# Reshaping a Helical Minibinder: A Worked Example

The target is the Transcriptional regulator TetR C-terminal Firmicutes type domain-containing protein from *Lactobacillus hamsteri*.

Target sequence: MAFNKNNKIAINNYCCVANISRLKFYNFFGSGLTGFFGYVLERQIKSSFSKHNHISKIFDSSLDEIAEYSDVYLQMFEQTTCAQHNEIRKKVRKALFEALKEYCFNKKGISSTVLDSVVENIYNDLFAWIVRGCEYDKNEVYRAIKVHFPILHGHRCDD

Starting binder sequence: GLRRDMRRLERLLSSDDRDAVIAEGEGYVREVQAGITAVSPSVKSKEEEELLADIWEALVDLKFALMDGDRASDSTLNGAKQGVMDAIAAYDAA

The structures here are computed, and every stated effect on binding likewise comes from a prediction model, not from a laboratory test.

## Round 1: Ala53Gly

In the Ala53Gly variant, the binder's predicted hold on the target is far weaker. Ala53 sits on the binder's helix 3, where its small side chain packs against the target's Arg22 and Leu23. With glycine there, the model no longer places the binder confidently, so there are no new contacts to compare. Glycine removes the methyl group and makes a helix more flexible, and either effect may contribute. The starting design remains the running best.

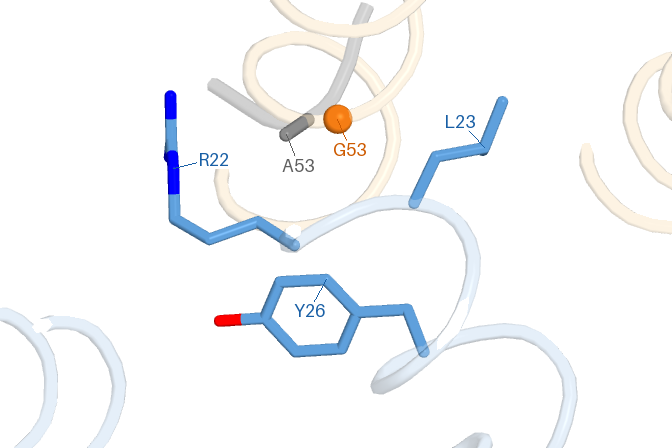
Close-up of Ala53Gly, with the old side chain in gray, the new residue in orange and the target's Arg22, Leu23 and Tyr26 in blue. In every panel, a dashed line is a polar contact in that particular model; the description keeps to bonds found in a majority of the models.

## Round 2: Asp74Asn

Put simply, Asp74Asn is predicted to make this binder stick to the target less tightly. Asp74 lies on the binder's helix 4 and has no steady contact with the target, and neither does the asparagine that replaces it. The swap removes a negative charge while keeping a similar size, but the contacts do not explain the loss. The starting design stays in place.

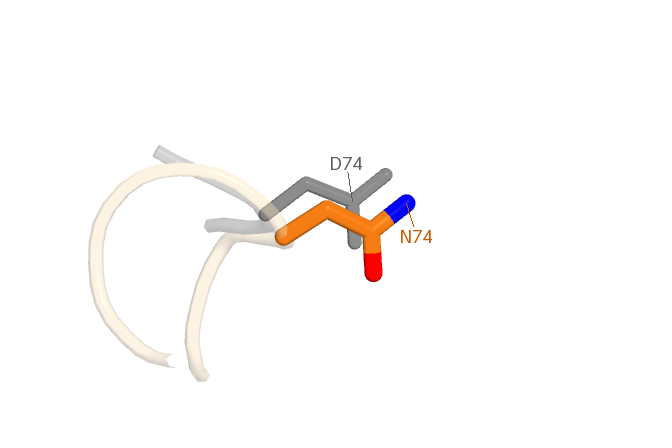
Close-up of Asp74Asn on binder helix 4, where no target residue is close enough to be drawn.

## Round 3: Ile36Thr/Lys63Met

Carrying Ile36Thr/Lys63Met, the binder forms an interaction with the target that is predicted to be far weaker than that of the running best. Ile36, on helix 2, only grazes the target's Leu23. Lys63, on helix 3, does more: it hydrogen-bonds to the target's Ser31 and forms a salt bridge with its Glu87. Methionine can do neither, which probably matters, but the swaps arrive together and their shares cannot be separated. The variant has no reliable modelled pose, and the starting design is kept.

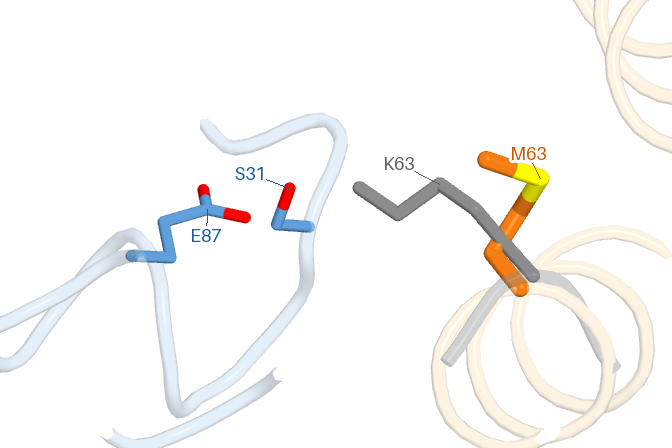
Close-up of Lys63Met laid onto the earlier design's pose, with the target's Ser31 and Glu87.

## Round 4: Trp56Met

It is binding to the target that is assessed for the Trp56Met variant, which is predicted to bind more strongly than the running best. Trp56, on helix 3, packs on the target's Tyr26 and Gly30 and hydrogen-bonds to the backbone of Gly30. Met56 gives up that hydrogen bond but packs on Tyr26 and Asn27.

Its neighbors change too. The binder's Gln33 now hydrogen-bonds to the backbone of Gly30, Thr37 packs on Asn27, and Val60 reaches Tyr26. A likely reading is that the slimmer methionine stays nonpolar against Tyr26 while leaving room for these contacts. Met56 is carried forward in the new running best.

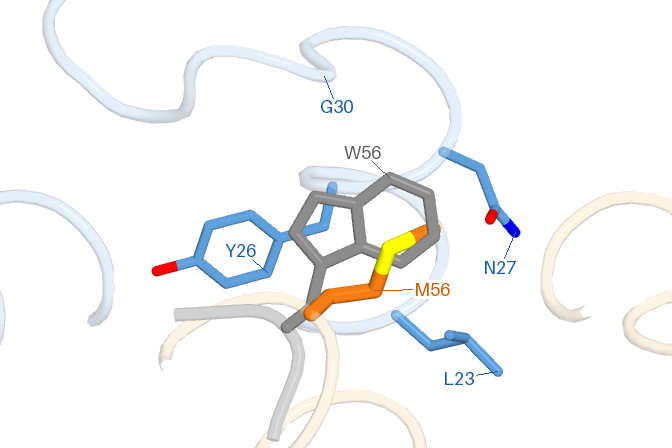
Close-up of Trp56Met, with the target's Leu23, Tyr26, Asn27 and Gly30.

## Round 5: Gly35Ala

In the Gly35Ala variant, the binder's predicted hold on the target is essentially unchanged. Residue 35 is on helix 2, and neither glycine nor alanine touches the target steadily there. Adding one methyl group away from the contacts plausibly has little to disturb. The Met56 design remains the running best, with Gly35 retained.

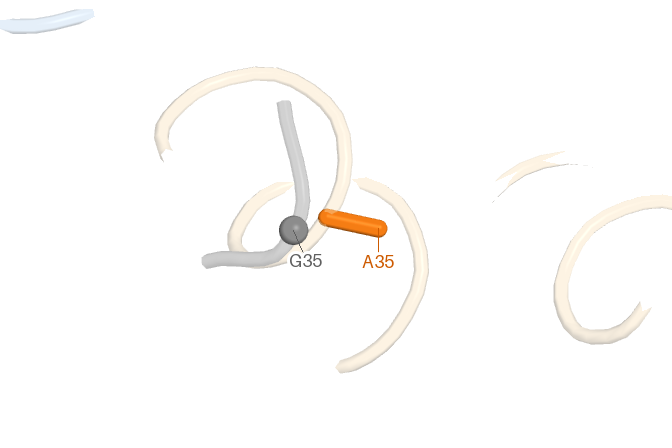
Close-up of Gly35Ala on binder helix 2, where no target residue is close enough to be drawn.

## Round 6: Ala53Tyr/Lys63Ile

Put simply, Ala53Tyr/Lys63Ile is predicted to make this binder stick to the target much less tightly. Ala53 packs on the target's Arg22 and Leu23, while Lys63 hydrogen-bonds to Ser31. Tyrosine brings a large ring to a position occupied by a very small side chain, and isoleucine cannot form the lysine's hydrogen bond. Both changes could hurt, but this pair does not show which one dominates. The modelled complex is again too uncertain to yield contacts, and the Met56 design is kept.

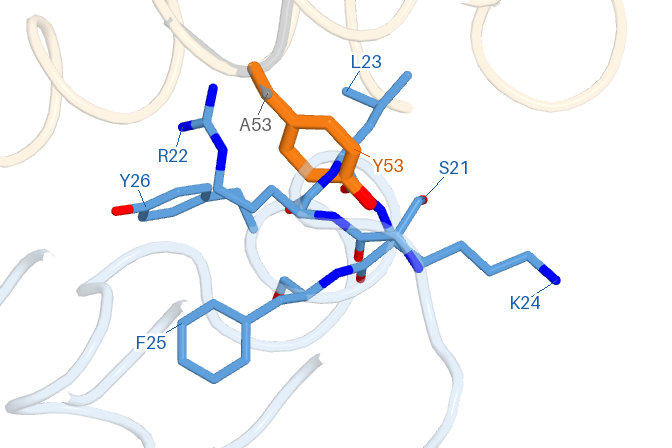
Close-up of Ala53Tyr laid onto the earlier design's pose, with the target's Ser21, Arg22, Leu23, Lys24, Phe25 and Tyr26.

## Round 7: Ser40Thr

Carrying Ser40Thr, the binder forms an interaction with the target that is predicted to match that of the running best closely. Ser40, on helix 2, packs on the target's Leu23 and hydrogen-bonds to Asn27. Threonine makes the same contacts. It retains the hydroxyl group and adds only a methyl, which probably accounts for the similar result. The running best keeps Ser40.

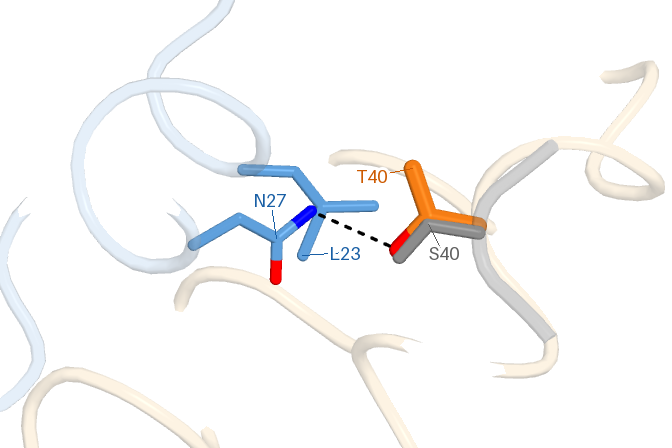
Close-up of Ser40Thr, with the target's Leu23 and Asn27.

## Round 8: Glu49Asn/Val60Ala

It is binding to the target that is assessed for the Glu49Asn/Val60Ala variant, which is predicted to bind less strongly than the running best. Both residues are on helix 3. Glu49 packs on the target's Ser21 and Leu23, but Asn49 reaches only Leu23. Val60 packs on Tyr26, Ser31 and Gly32, but Ala60 keeps only Ser31.

Elsewhere, Met56 loses its packing on Asn27, and Met67 loses its packing on Ala83. Two shorter side chains covering less of the target may explain the decline, though the swaps are not tested apart. The Met56 design stands.

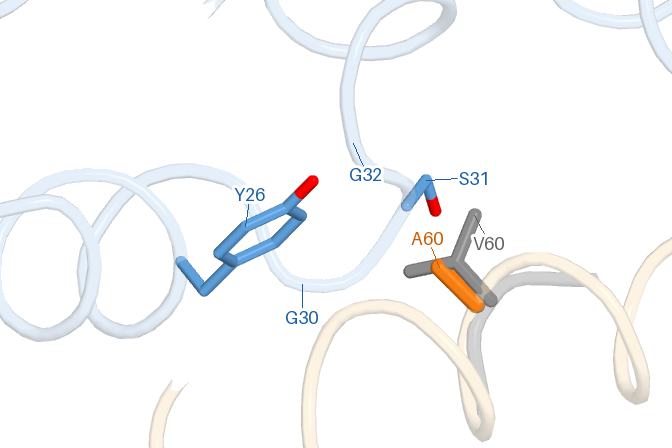
Close-up of Val60Ala, with the target's Tyr26, Gly30, Ser31 and Gly32.

## Round 9: Glu50Gln/Leu52Glu

In the Glu50Gln/Leu52Glu variant, the binder's predicted hold on the target is far weaker. Glu50 forms a salt bridge with the target's Arg22, whereas the neutral Gln50 has only a marginal contact there. Leu52 packs on the target's Leu23, and Glu52 still does so despite its charge.

The binder's Pro41 gains packing on Leu23, and Glu49 exchanges packing on Ser21 for a hydrogen bond to it. Against that, Ser40 loses its hydrogen bond to Asn27, and Met56 loses its packing there. Losing a charge pair and placing an acid beside a nonpolar residue are both plausible costs, but they cannot be weighed separately. The running best does not change.

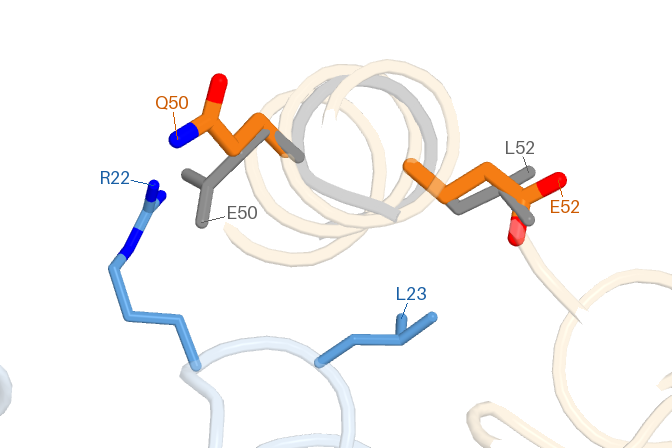
Close-up of Leu52Glu and Glu50Gln, with the target's Arg22 and Leu23.

## Round 10: Ala53Met

Put simply, Ala53Met is predicted to make this binder stick to the target much less tightly. Ala53 again starts with packing on the target's Arg22 and Leu23, and the methionine variant has no dependable modelled pose. Here the swap stands alone, so the loss belongs to position 53. Methionine is nonpolar like alanine but much longer, which suggests that space is limited. Ala53 stays in the running best.

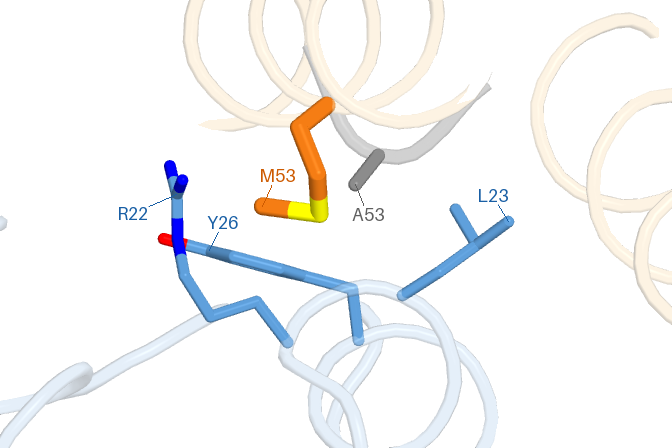
Close-up of Ala53Met, with the target's Arg22, Leu23 and Tyr26.

## Round 11: Arg30Lys/Met67Gln

Carrying Arg30Lys/Met67Gln, the binder forms an interaction with the target that is predicted to be stronger than that of the running best. Residue 30, on helix 2, has no steady target contact as either arginine or lysine. Met67, on helix 3, packs on the target's Ala83, while Gln67 makes only a slight contact with it. Lys63 gains packing on Ser31.

That one gain hardly accounts for the improvement, and neither swap can claim it alone. Lys30 and Gln67 join Met56 in the new running best.

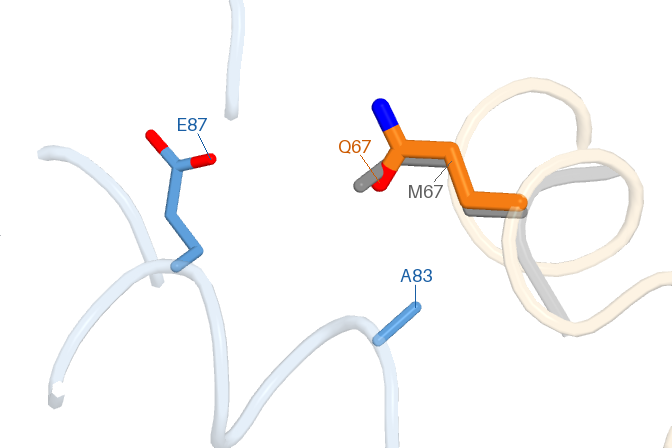
Close-up of Met67Gln, with the target's Ala83 and Glu87.

## Round 12: Arg8Lys

It is binding to the target that is assessed for the Arg8Lys variant, which is predicted to bind about as strongly as the running best. Residue 8 is on helix 1, without steady target contact before or after the swap. Both side chains are long and positively charged, so a small effect is unsurprising. Arg8 is retained.

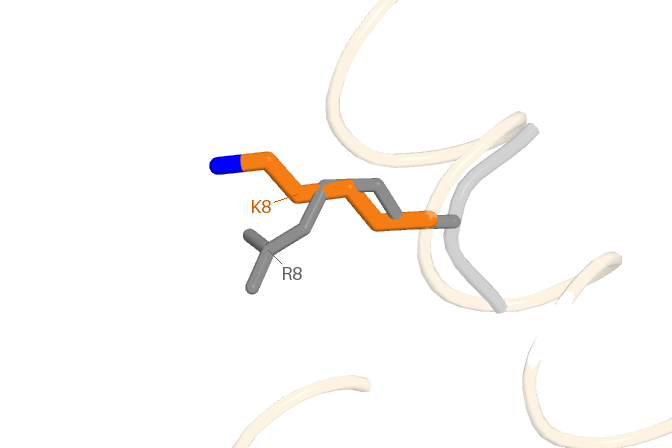
Close-up of Arg8Lys on binder helix 1, where no target residue is close enough to be drawn.

## Round 13: Ser40Thr

In the Ser40Thr variant, now tried alongside Lys30, Met56 and Gln67, the binder's predicted hold on the target is again essentially unchanged. Serine and threonine both pack on the target's Leu23 and hydrogen-bond to Asn27. The shared hydroxyl remains the likely reason they are interchangeable. The running best still carries Ser40.

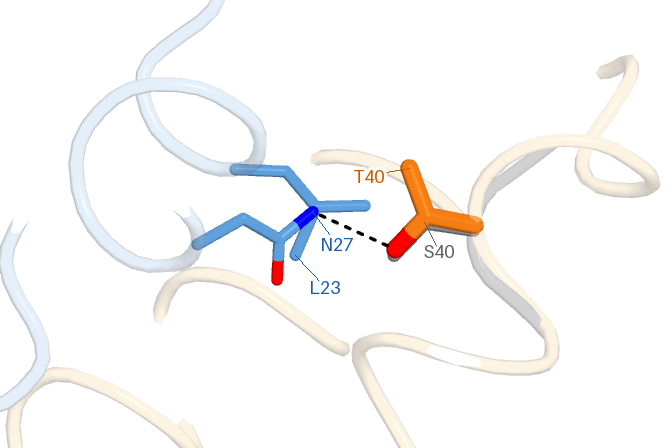
Close-up of Ser40Thr in the later design, with the target's Leu23 and Asn27.

## Round 14: Met56Glu

Put simply, Met56Glu is predicted to make this binder stick to the target much less tightly. Met56 packs on the target's Tyr26 and Asn27, but Glu56 keeps only Tyr26. Lys63 gains a salt bridge with Glu87 while losing its packing on Ser31, and that gain does not rescue the variant. A charged side chain probably suits the face of Tyr26 less well than a nonpolar one. Met56 stays.

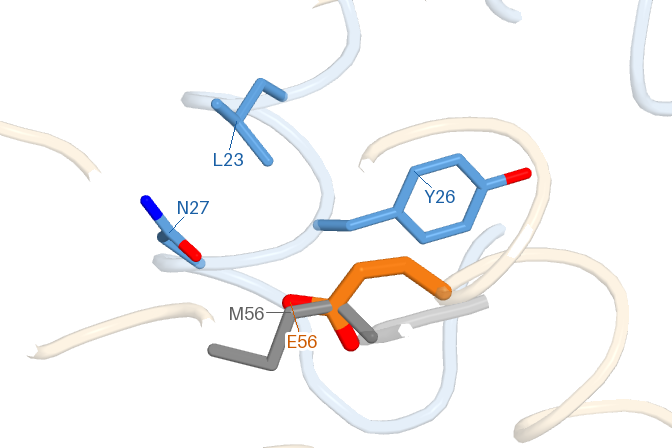
Close-up of Met56Glu, with the target's Leu23, Tyr26 and Asn27.

## Round 15: Glu50His/Asp54Pro

Carrying Glu50His/Asp54Pro, the binder forms an interaction with the target that is predicted to be far weaker than that of the running best. Glu50 and Asp54, both on helix 3, each form a salt bridge with the target's Arg22, and neither replacement touches the target steadily.

Packing also disappears between Ser40 and Leu23, Glu49 and Ser21, and Lys63 and Ser31. Removing two acids that face an arginine is a likely cause, although proline's tendency to disrupt helices may add to it. Both acids are retained.

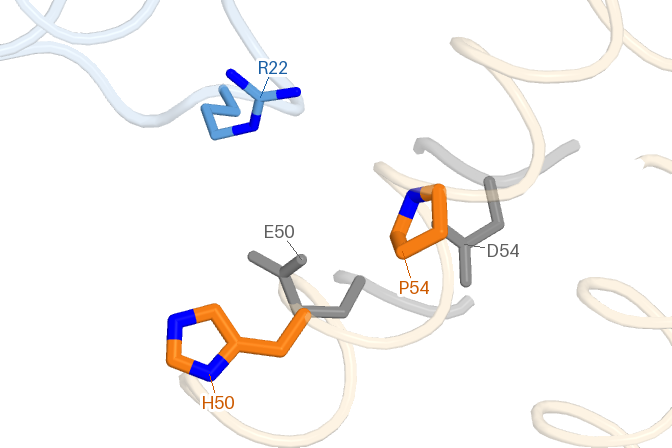
Close-up of Asp54Pro and Glu50His, with the target's Arg22.

## Round 16: Asp70Ser

It is binding to the target that is assessed for the Asp70Ser variant, which is predicted to bind about as strongly as the running best. Residue 70 is in a loop, and neither aspartate nor serine has a steady target contact. Losing the charge here appears to matter little. Asp70 remains.

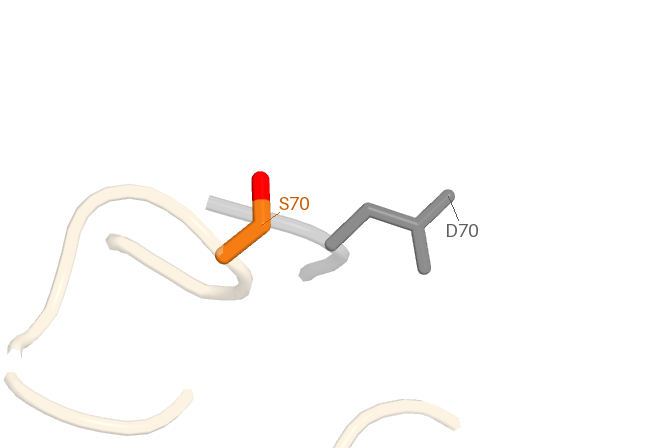
Close-up of Asp70Ser in a binder loop, where no target residue is close enough to be drawn.

## Round 17: Asp92Arg

In the Asp92Arg variant, the binder's predicted hold on the target is essentially unchanged. Residue 92 lies on helix 4, away from steady contact in both forms. Even reversing its charge has little predicted effect, consistent with that distance. The running best keeps Asp92.

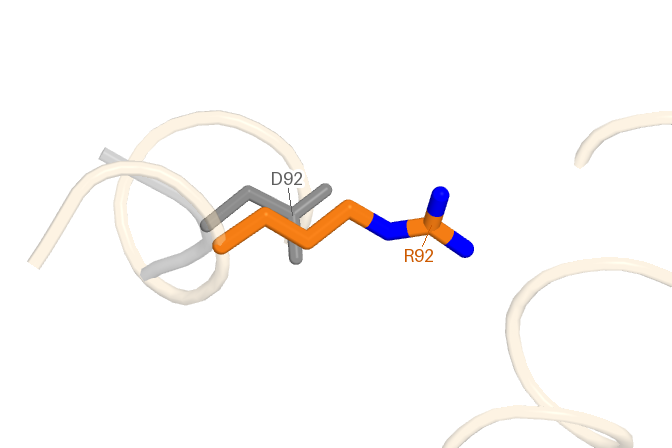
Close-up of Asp92Arg on binder helix 4, where no target residue is close enough to be drawn.

## The final design

The overall best is the design from round 11, which differs from the start by Arg30Lys, Trp56Met and Met67Gln. It is predicted to bind more strongly than the starting design, and its modelled interface is confident.

Final binder sequence: GLRRDMRRLERLLSSDDRDAVIAEGEGYVKEVQAGITAVSPSVKSKEEEELLADIMEALVDLKFALQDGDRASDSTLNGAKQGVMDAIAAYDAA

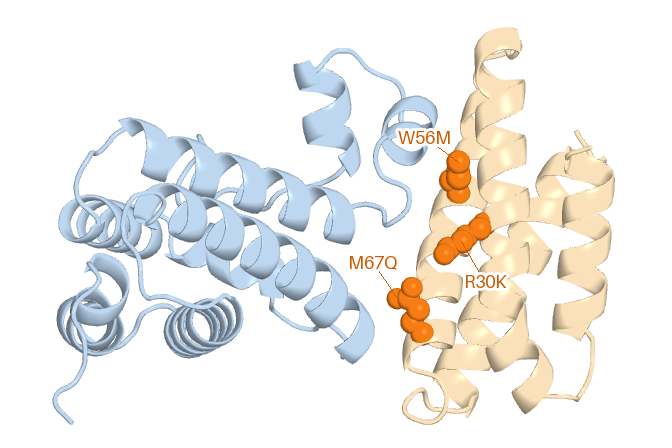
The whole final complex, with the target in pale blue, the binder in pale orange and the side chains that differ from the start as orange spheres.

## What this target wants from a binder

The predictions favor a binder whose helix 3 carries most of the interface, with helix 2 supporting it. The target's Arg22 calls for acids: Glu50, Asp54 and Glu57 all form salt bridges with it in the final model. Both variants that alter Glu50 are predicted to be far weaker, though each includes a second swap.

Position 53 needs alanine among the residues tried. Glycine and methionine each fail alone in the predictions, and tyrosine fails in a pair. Position 56, facing Tyr26 and Asn27, favors a nonpolar side chain, with methionine ahead of tryptophan and glutamate far behind. Position 40 accepts serine or threonine, either of which supplies a hydroxyl for Asn27.

Other lessons are more tentative. Lys63 is best kept for its contact with Ser31, since both variants that replace it with a nonpolar residue do badly, but always with a partner swap. Val60 and Leu52 offer nonpolar packing that looks worth keeping, again judged only from paired swaps. Phe64 packs broadly across Ser31, Thr34, Ala83, Gln84 and Glu87, and Asp68 hydrogen-bonds to Thr81 and the backbone of Ala83, but neither is tested here.

Away from the interface, positions 8, 35, 70 and 92 tolerate the swaps tried. Asp74 is the caution: it touches nothing steadily, yet changing it to asparagine is predicted to weaken binding, so lack of contact does not guarantee freedom to change.